# Side chains at the interface of a minibinder and peptide deformylase

The target was peptide deformylase from Pseudomonadota: MAVLPILEYPDPRLRKKAVAVDLVDATIRRIVDDMFETMYDAPGVGLAATQVNIHKRIIVIDVSDEKDSPVCLINPEIVETSGEIENEEGCLSVPGIFEMVERPELVKINALGRDGKKFELETDGLLATCIQHEIDHLQGKVFVDYLSNFKQQRIKKKLEKQHRLAARDKQTRTTPASARSL

The starting design was a minibinder of 69 residues: MDLEFFFYPGKDPRARRLQKRFWRAFKRELERREEEAEERGEEVTFEEIRRLRRRYARRFKRELKRLLQ

Computed backbone of the complex, before any changes:
Amino acid sequence: MAVLPILEYPDPRLRKKAVAVDLVDATIRRIVDDMFETMYDAPGVGLAATQVNIHKRIIVIDVSDEKDSPVCLINPEIVETSGEIENEEGCLSVPGIFEMVERPELVKINALGRDGKKFELETDGLLATCIQHEIDHLQGKVFVDYLSNFKQQRIKKKLEKQHRLAARDKQTRTTPASARSL
Amino acid sequence: MDLEFFFYPGKDPRARRLQKRFWRAFKRELERREEEAEERGEEVTFEEIRRLRRRYARRFKRELKRLLQ
């Protein structure tokens, strides 16, 4: 299993739409396993394949406190929604940004599991929010798209500044240690 | 999704009002720190933001338990 690089907003690859998985084979199962490792290492509670530059309809989720309740959804489709709820969201691809987002409270989902078998899931709460958040990624959406244009511009500028500062810090951190030992 | 320590209140309307109060307090403090850092030509790091959020989420969880008893 491998930890995969996570794309960061406003990377244009986050806007690519994922294609359906035709067959859940060993290659797909390895992608799922790598995505779980990536999610847990970050750490996060959900990850979409789009975020790791894999443009297949695959999401992985674990909203449990003990990290012992993994959920894999392949080719997920929301078939029913009801209610409204506002919850805090954050995204591994939009680091340091946390905002309130309004979504349907309850969702009914059809998907394939890691074993390739069809199943149905009806849920609410944090899992429902997370499923909707991750499905958005498969359609080239990020949660900041729900915010006002003003907030989106502020977030974009903040992340661009953070990326410049991170690049500068890497340059200073790569100064050879031999220069200090003399 | 990046939410290791959630502000999730459940469905109780009192819990949702409590969550919004703690959320607003977190956002105000973060904005204050961002303004101070900008005045120094600095940024609040992602790690500092995550630590601040965890503090408010823990306080929220404690108050939520008291509220729902």

In the starting model, the binder's N-terminus reached into the active-site cleft. Binder M1 lay against target C130 and H133, and the backbone of binder M1 and D2 hydrogen-bonded to target V45, G46 and G90. The binder's first helix crossed a strand surface where target F98 and M100 sit among the acidic E86, E88 and E99. Its second helix lay beside target P95 and G96, and the connecting loop met the target helix bearing K161 and Q162.

All structures and effects of swaps were predicted by a model, and none was measured.

## The cleft and the neighboring strands

Trial 1 applied D2L/F6W/F46W/R50E to the starting design. Binder D2 lay along target G90, C91, L92 and F98, and binder F46 against target P95, L159 and Q162, while F6 and R50 only grazed the target. Predicted affinity fell. Leucine kept the aspartate's contacts and binder W6 settled on target L126, but binder W46 left target L159 and Q162. A looser hold on that helix may have contributed, though no swap was isolated.

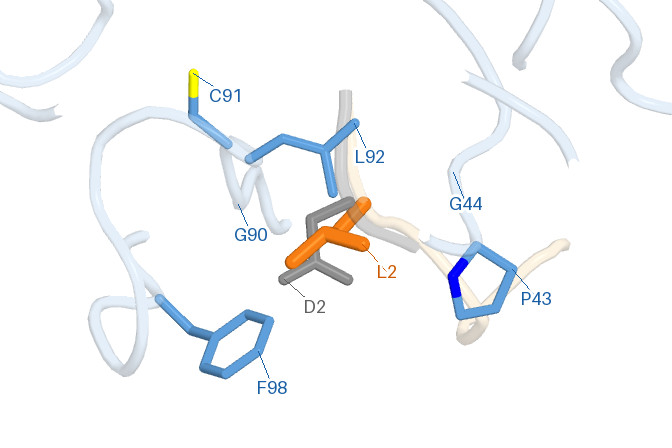
Binder D2L near target G90, C91, L92 and F98, with the old side chain gray, the new one orange and target residues blue. The close-ups each come from a single predicted structure, whose polar contacts are dashed; the text counts only contacts that most of the models share.

Trial 2, again from the start, made L3V/F5M/Q19M/W23F. In the binder's N-terminal loop, L3 touched target E89 and F98, and F5 had no regular partner. On its first helix, Q19 brushed target E86 and M100, and W23 covered target E88, F98, E99 and M100. The set was computed to be favorable and became the running best. Valine now met target V45, binder M19 rested on target M100, and phenylalanine covered the same patch as tryptophan. Better nonpolar contact around target M100 is plausible, but the credit belongs to the set.

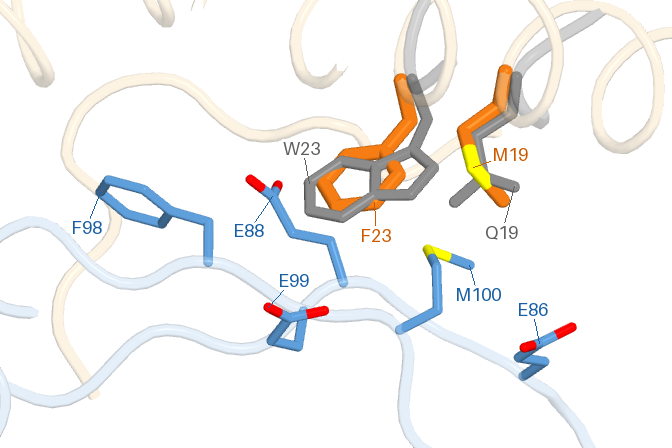
Binder W23F and Q19M with target E86, E88, F98, E99 and M100.

## Around target F98 and its charged rim

Trial 3 combined Y8F/E43M/R53Q. Binder Y8 lay against target N87 and G125. Binder E43, between the helices, formed a salt bridge with target K161, and binder R53, on the second helix, formed one with target E88 while leaning on F98. The variant was expected to be a weaker binder than the running best. Both bridges disappeared, although glutamine still hydrogen-bonded to target E88, and binder F8 made only glancing contact. The lost charge pairs were a likely cost.

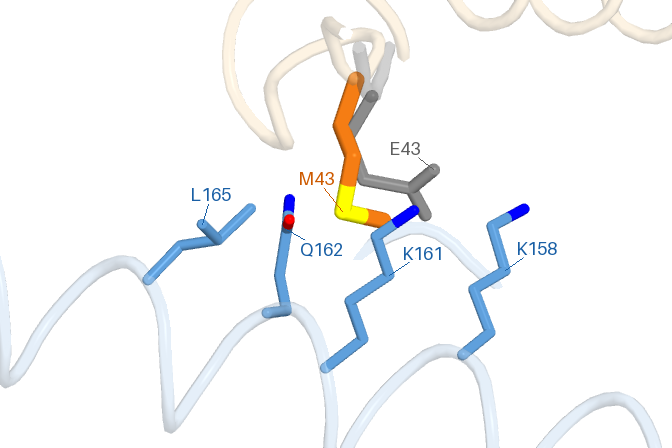
Binder E43M with target K158, K161, Q162 and L165.

Trial 4 made R53F alone, replacing the arginine that spanned target E88 and F98. Predicted affinity fell sharply. The ring reached both residues but could not pair with the carboxylate, and contacts with target K161 and Q162 loosened elsewhere. This position probably needed to answer the acid's charge as well as fill the space.

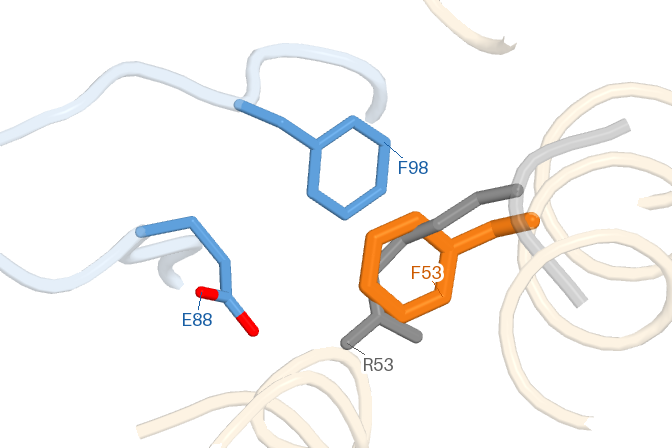
Binder R53F beside target E88 and F98.

Trial 5 introduced F6L/F23I/R50F. Binder F6 rested on target L126, binder F23 covered the strand patch, and binder R50 hydrogen-bonded to the backbone of target P43. By the model, this design was less likely to bind. Binder F50 found target G96, but isoleucine reached only target E88 and M100. The pose shifted, and binder M1 lost its hydrogen bonds to target G46 and E134. Thinner coverage of the patch and a disturbed N-terminus could both have mattered.

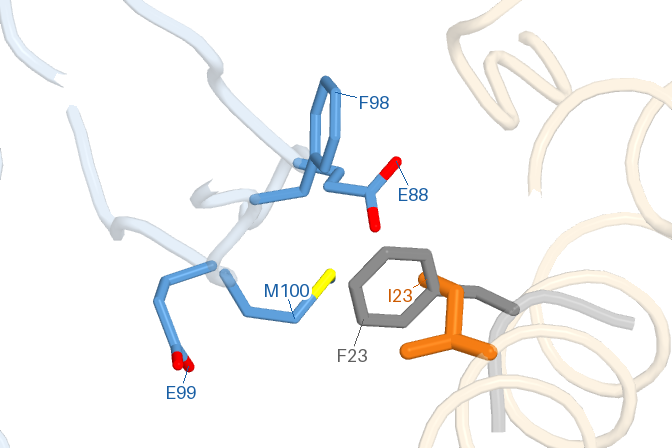
Binder F23I with target E88, F98, E99 and M100.

Trial 6 was the single swap K27R on the first helix, where lysine paired with target E99 and hydrogen-bonded to the backbone of target F98. It was computed to be strongly unfavorable. Arginine kept both interactions but brought its charge close to target R154. Repulsion is the likely explanation, with the shorter lysine able to satisfy the acid while staying clear of the nearby base.

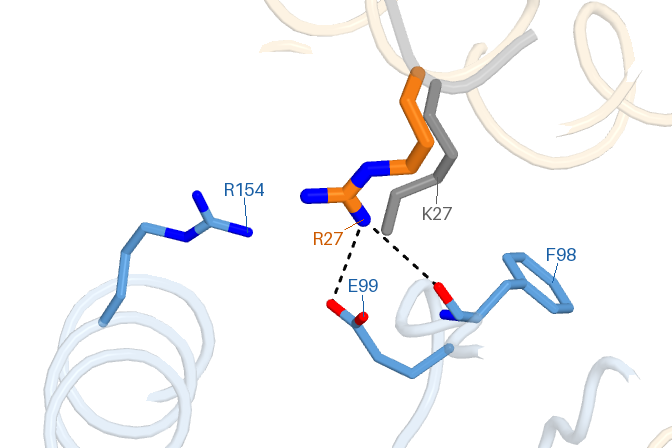
Binder K27R with target F98, E99 and R154.

Trial 7 made F7L/K11L/R16Y/R50K. In the binder's loop, F7 touched target E88 and K11 paired with target D124. Binder R16 hydrogen-bonded to target N87 and the E86 backbone, and binder R50 to target P43. Predicted affinity dropped. Tyrosine lay against target I85 and E86 without those hydrogen bonds, and the other new residues made little or no contact. The cost may have been spread over several lost interactions.

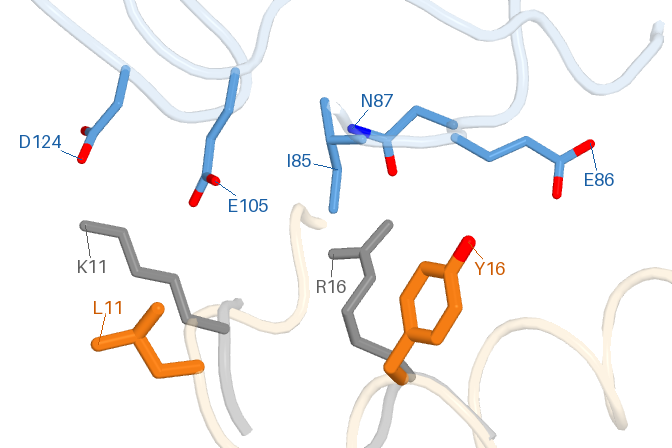
Binder R16Y and K11L with target I85, E86, N87, E105 and D124.

## The N-terminus and the helical face

Trial 8 tested D2T/M19K/K27I/F46Y. Binder D2 lined the cleft and reached target F98, binder M19 sat on target M100, binder K27 paired with target E99, and binder F46 touched target P95 and Q162. The result was expected to be a much weaker binder. Threonine kept the backbone bond but missed target F98, lysine turned to target N87, isoleucine gave up the polar interactions at position 27, and tyrosine scarcely met the target. Any of these changes could have contributed.

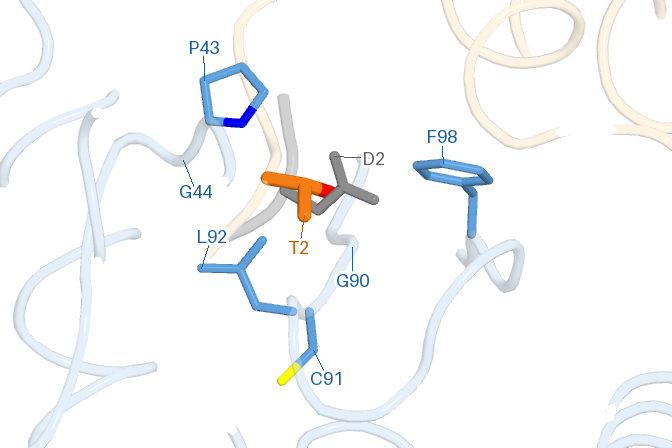
Binder D2T with target G90, C91, L92 and F98.

Trial 9 brought in E4K/R16K/F23D/E43A. Binder E4 had no lasting contact, binder R16 held target E86 and N87, binder F23 covered the strand patch, and binder E43 paired with target K161. The model made binding far less likely and could not place the binder reliably, so no new contacts could be read. An aspartate facing target E88 and E99 is one chemically reasonable suspect.

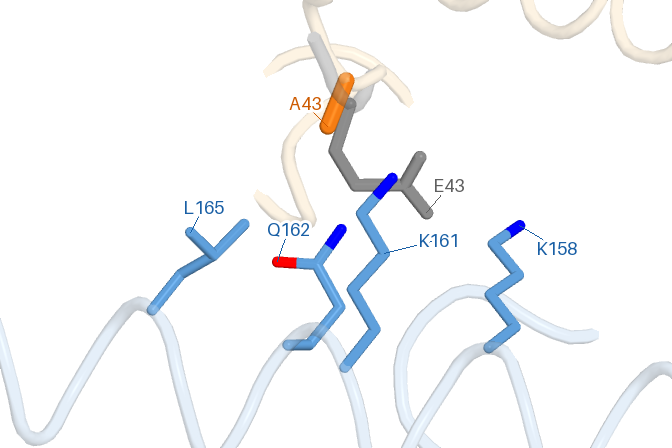
Binder E43A, with the variant laid onto the earlier design's pose, near target K158, K161, Q162 and L165.

Trial 10 made M1F/F23A/E34I. Binder M1 occupied the cleft by target T129, C130 and H133, binder F23 lay across the strands, and binder E34 formed a salt bridge with target K158. Predicted affinity fell steeply. Binder F1 kept the backbone hydrogen bonds and touched more of the cleft, but alanine left the strand patch nearly bare and isoleucine found no partner. Those losses offer the simpler explanation, leaving the effect of a ring at position 1 unresolved.

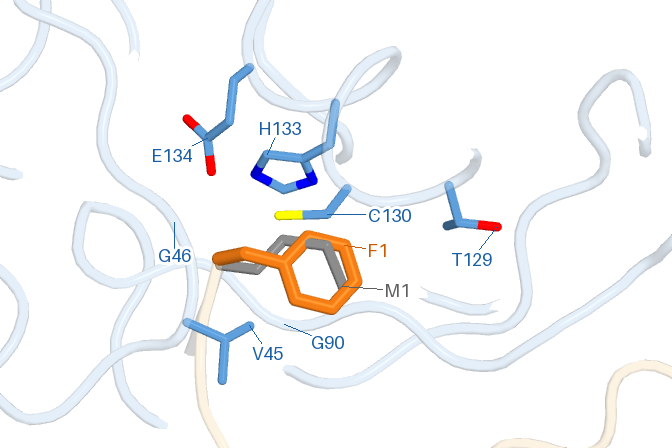
Binder M1F with target V45, G46, T129, C130, H133 and E134.

Trial 11 combined M1G/M19W/F23R/F46R, replacing binder residues that met, respectively, the cleft, target M100, the strand patch, and target P95 and Q162. The combination was computed to be highly unfavorable. No dependable binding arrangement emerged, so contacts could not explain it. Emptying the cleft while putting charges at nonpolar contact sites may have removed too much of the interface.

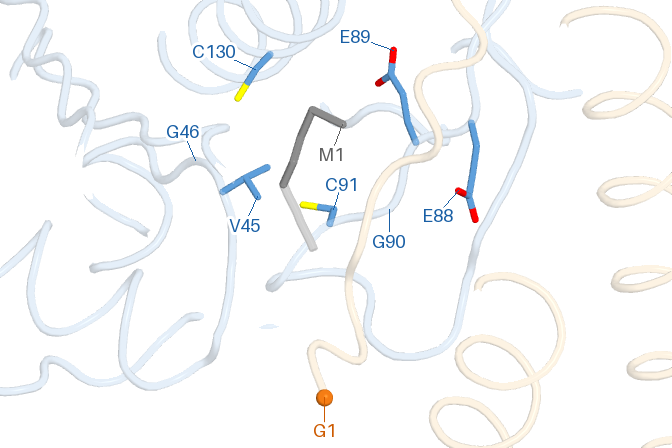
Binder M1G, with the variant superposed on the earlier design's pose, near target V45, G46, E89, G90 and C130.

Trial 12 isolated M19K, at the first-helix methionine resting on target M100. This variant was expected to bind more weakly. Lysine traded that contact for a hydrogen bond to target N87, and binder D2 lost touch with target C91 and L92. A surface hydrogen bond competes with water and probably did not repay the lost packing.

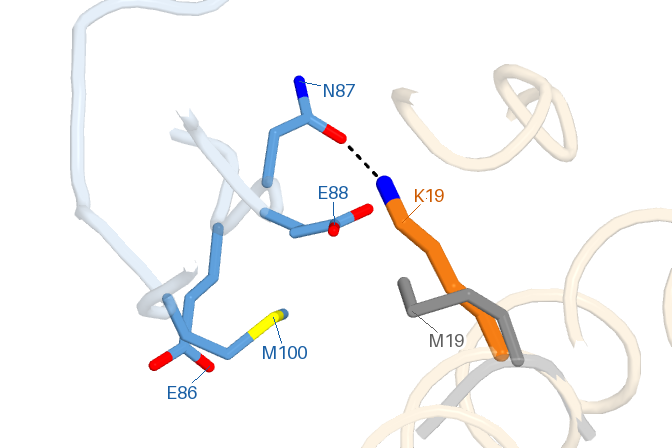
Binder M19K with target E86, N87, E88 and M100.

Trial 13 made F23E alone, at the ring covering target E88, F98, E99 and M100. Predicted affinity fell by a wide margin. Glutamate lost that packing and sat close to the like charges of target E88 and E99. Repulsion and lost nonpolar cover probably acted together, consistent with the declines in every set that removed the aromatic ring here.

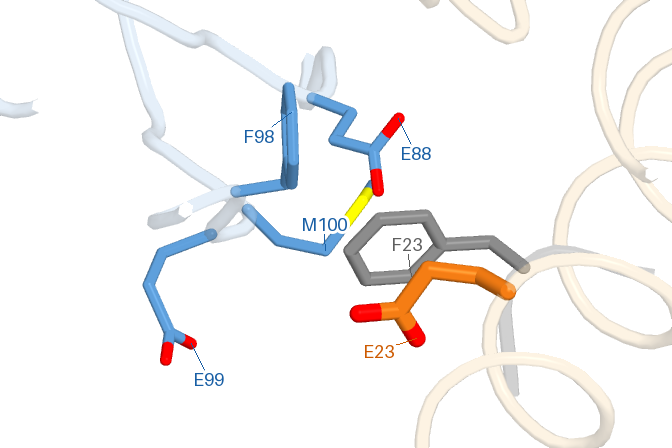
Binder F23E with target E88, F98, E99 and M100.

## The cleft entrance and the target's P95 loop

Trial 14 tested V3Y, where the binder's valine touched target V45. Predicted affinity was essentially unchanged, and the running best kept valine. Tyrosine lay against target P43, G44 and K67 and formed a backbone hydrogen bond to P43. The new contacts apparently did about as much as the one they replaced.

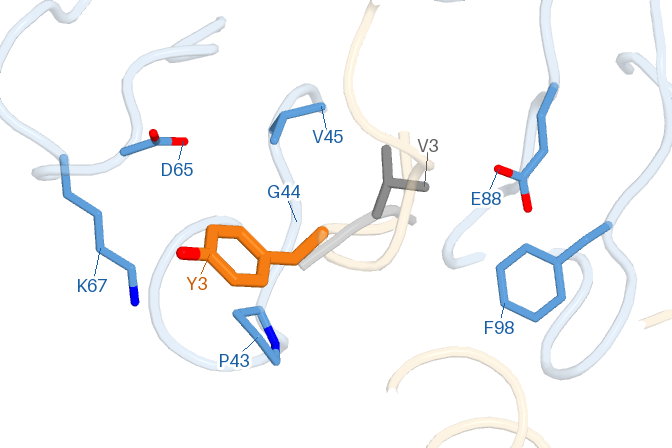
Binder V3Y with target P43, G44, V45 and K67.

Trial 15 introduced D2I/E4P/R50Y. Binder D2 lay along target G90, C91, L92 and F98, binder E4 had no stable partner, and binder R50 bonded to the backbone of target P43. Predicted affinity rose, and all three swaps were carried forward. Isoleucine kept the aspartate's contacts, proline met target L126, and tyrosine lay on target G96 and F98 while hydrogen-bonding to the G96 backbone. Removing charge from a largely nonpolar site, stiffening the loop and adding cover could each have helped, but their shares were not separated.

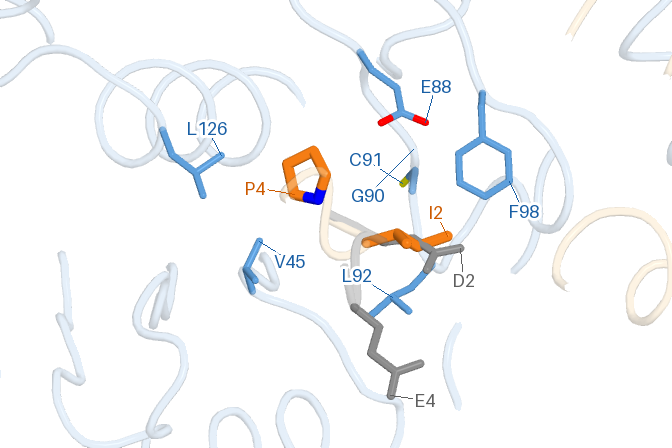
Binder D2I and E4P with target V45, G90, C91, L92, F98 and L126.

Trial 16 made F46L in that new running best, where the second-helix phenylalanine touched target P95, L159 and Q162. The swap was computed to be favorable and was kept. Leucine touched only target P95, so local contacts did not explain the gain. Farther away, the backbone of binder M5 and F6 gained hydrogen bonds to target E88, while other loop contacts were lost. The smaller side chain may have let the binder settle differently.

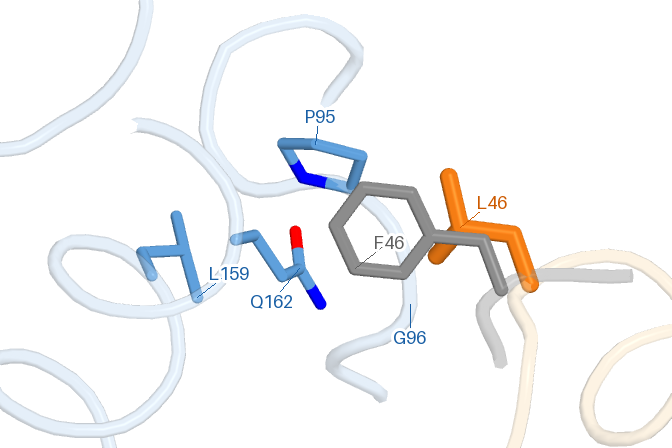
Binder F46L with target P95, G96, L159 and Q162.

## The interface as a whole

The best design overall carried D2I/L3V/E4P/F5M/Q19M/W23F/F46L/R50Y, from trials 2, 15 and 16. Its interface was modelled with confidence, and it was expected to be a far stronger binder than the start.

Its sequence was: MIVPMFFYPGKDPRARRLMKRFFRAFKRELERREEEAEERGEEVTLEEIYRLRRRYARRFKRELKRLLQ

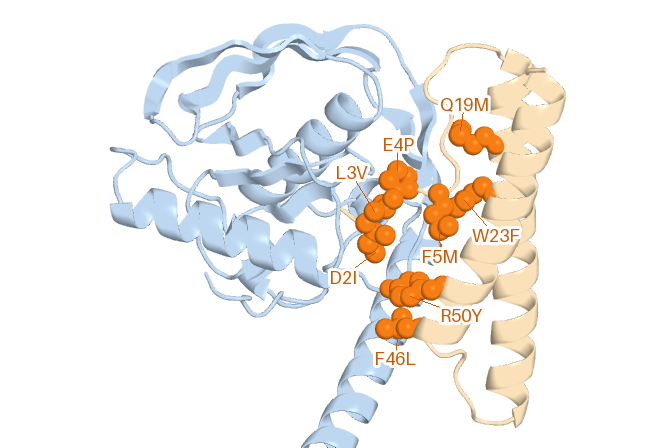
The whole final complex, with the target pale blue, the binder pale orange and side chains that differ from the start as orange spheres.

The predictions favor a binder whose N-terminus enters the cleft, with methionine at position 1 and backbone hydrogen bonds to target V45, G46 and G90. Isoleucine at 2, proline at 4 and tyrosine at 50 were favored as a group, while position 3 accepted valine or tyrosine. On the helices, the predictions favor an aromatic ring at binder position 23 over target F98 and M100, methionine over lysine at 19, and leucine over phenylalanine at 46.

Around that nonpolar center they favor well-placed positive charges, with binder K27 paired to target E99 and binder R53 to target E88. Keeping binder R16, E34 and E43 has less direct support, since they were changed only in groups. The clearest things to avoid, by the model, are an acid at binder position 23, a nonpolar ring in place of the charge at 53, and arginine at 27, where it approaches target R154.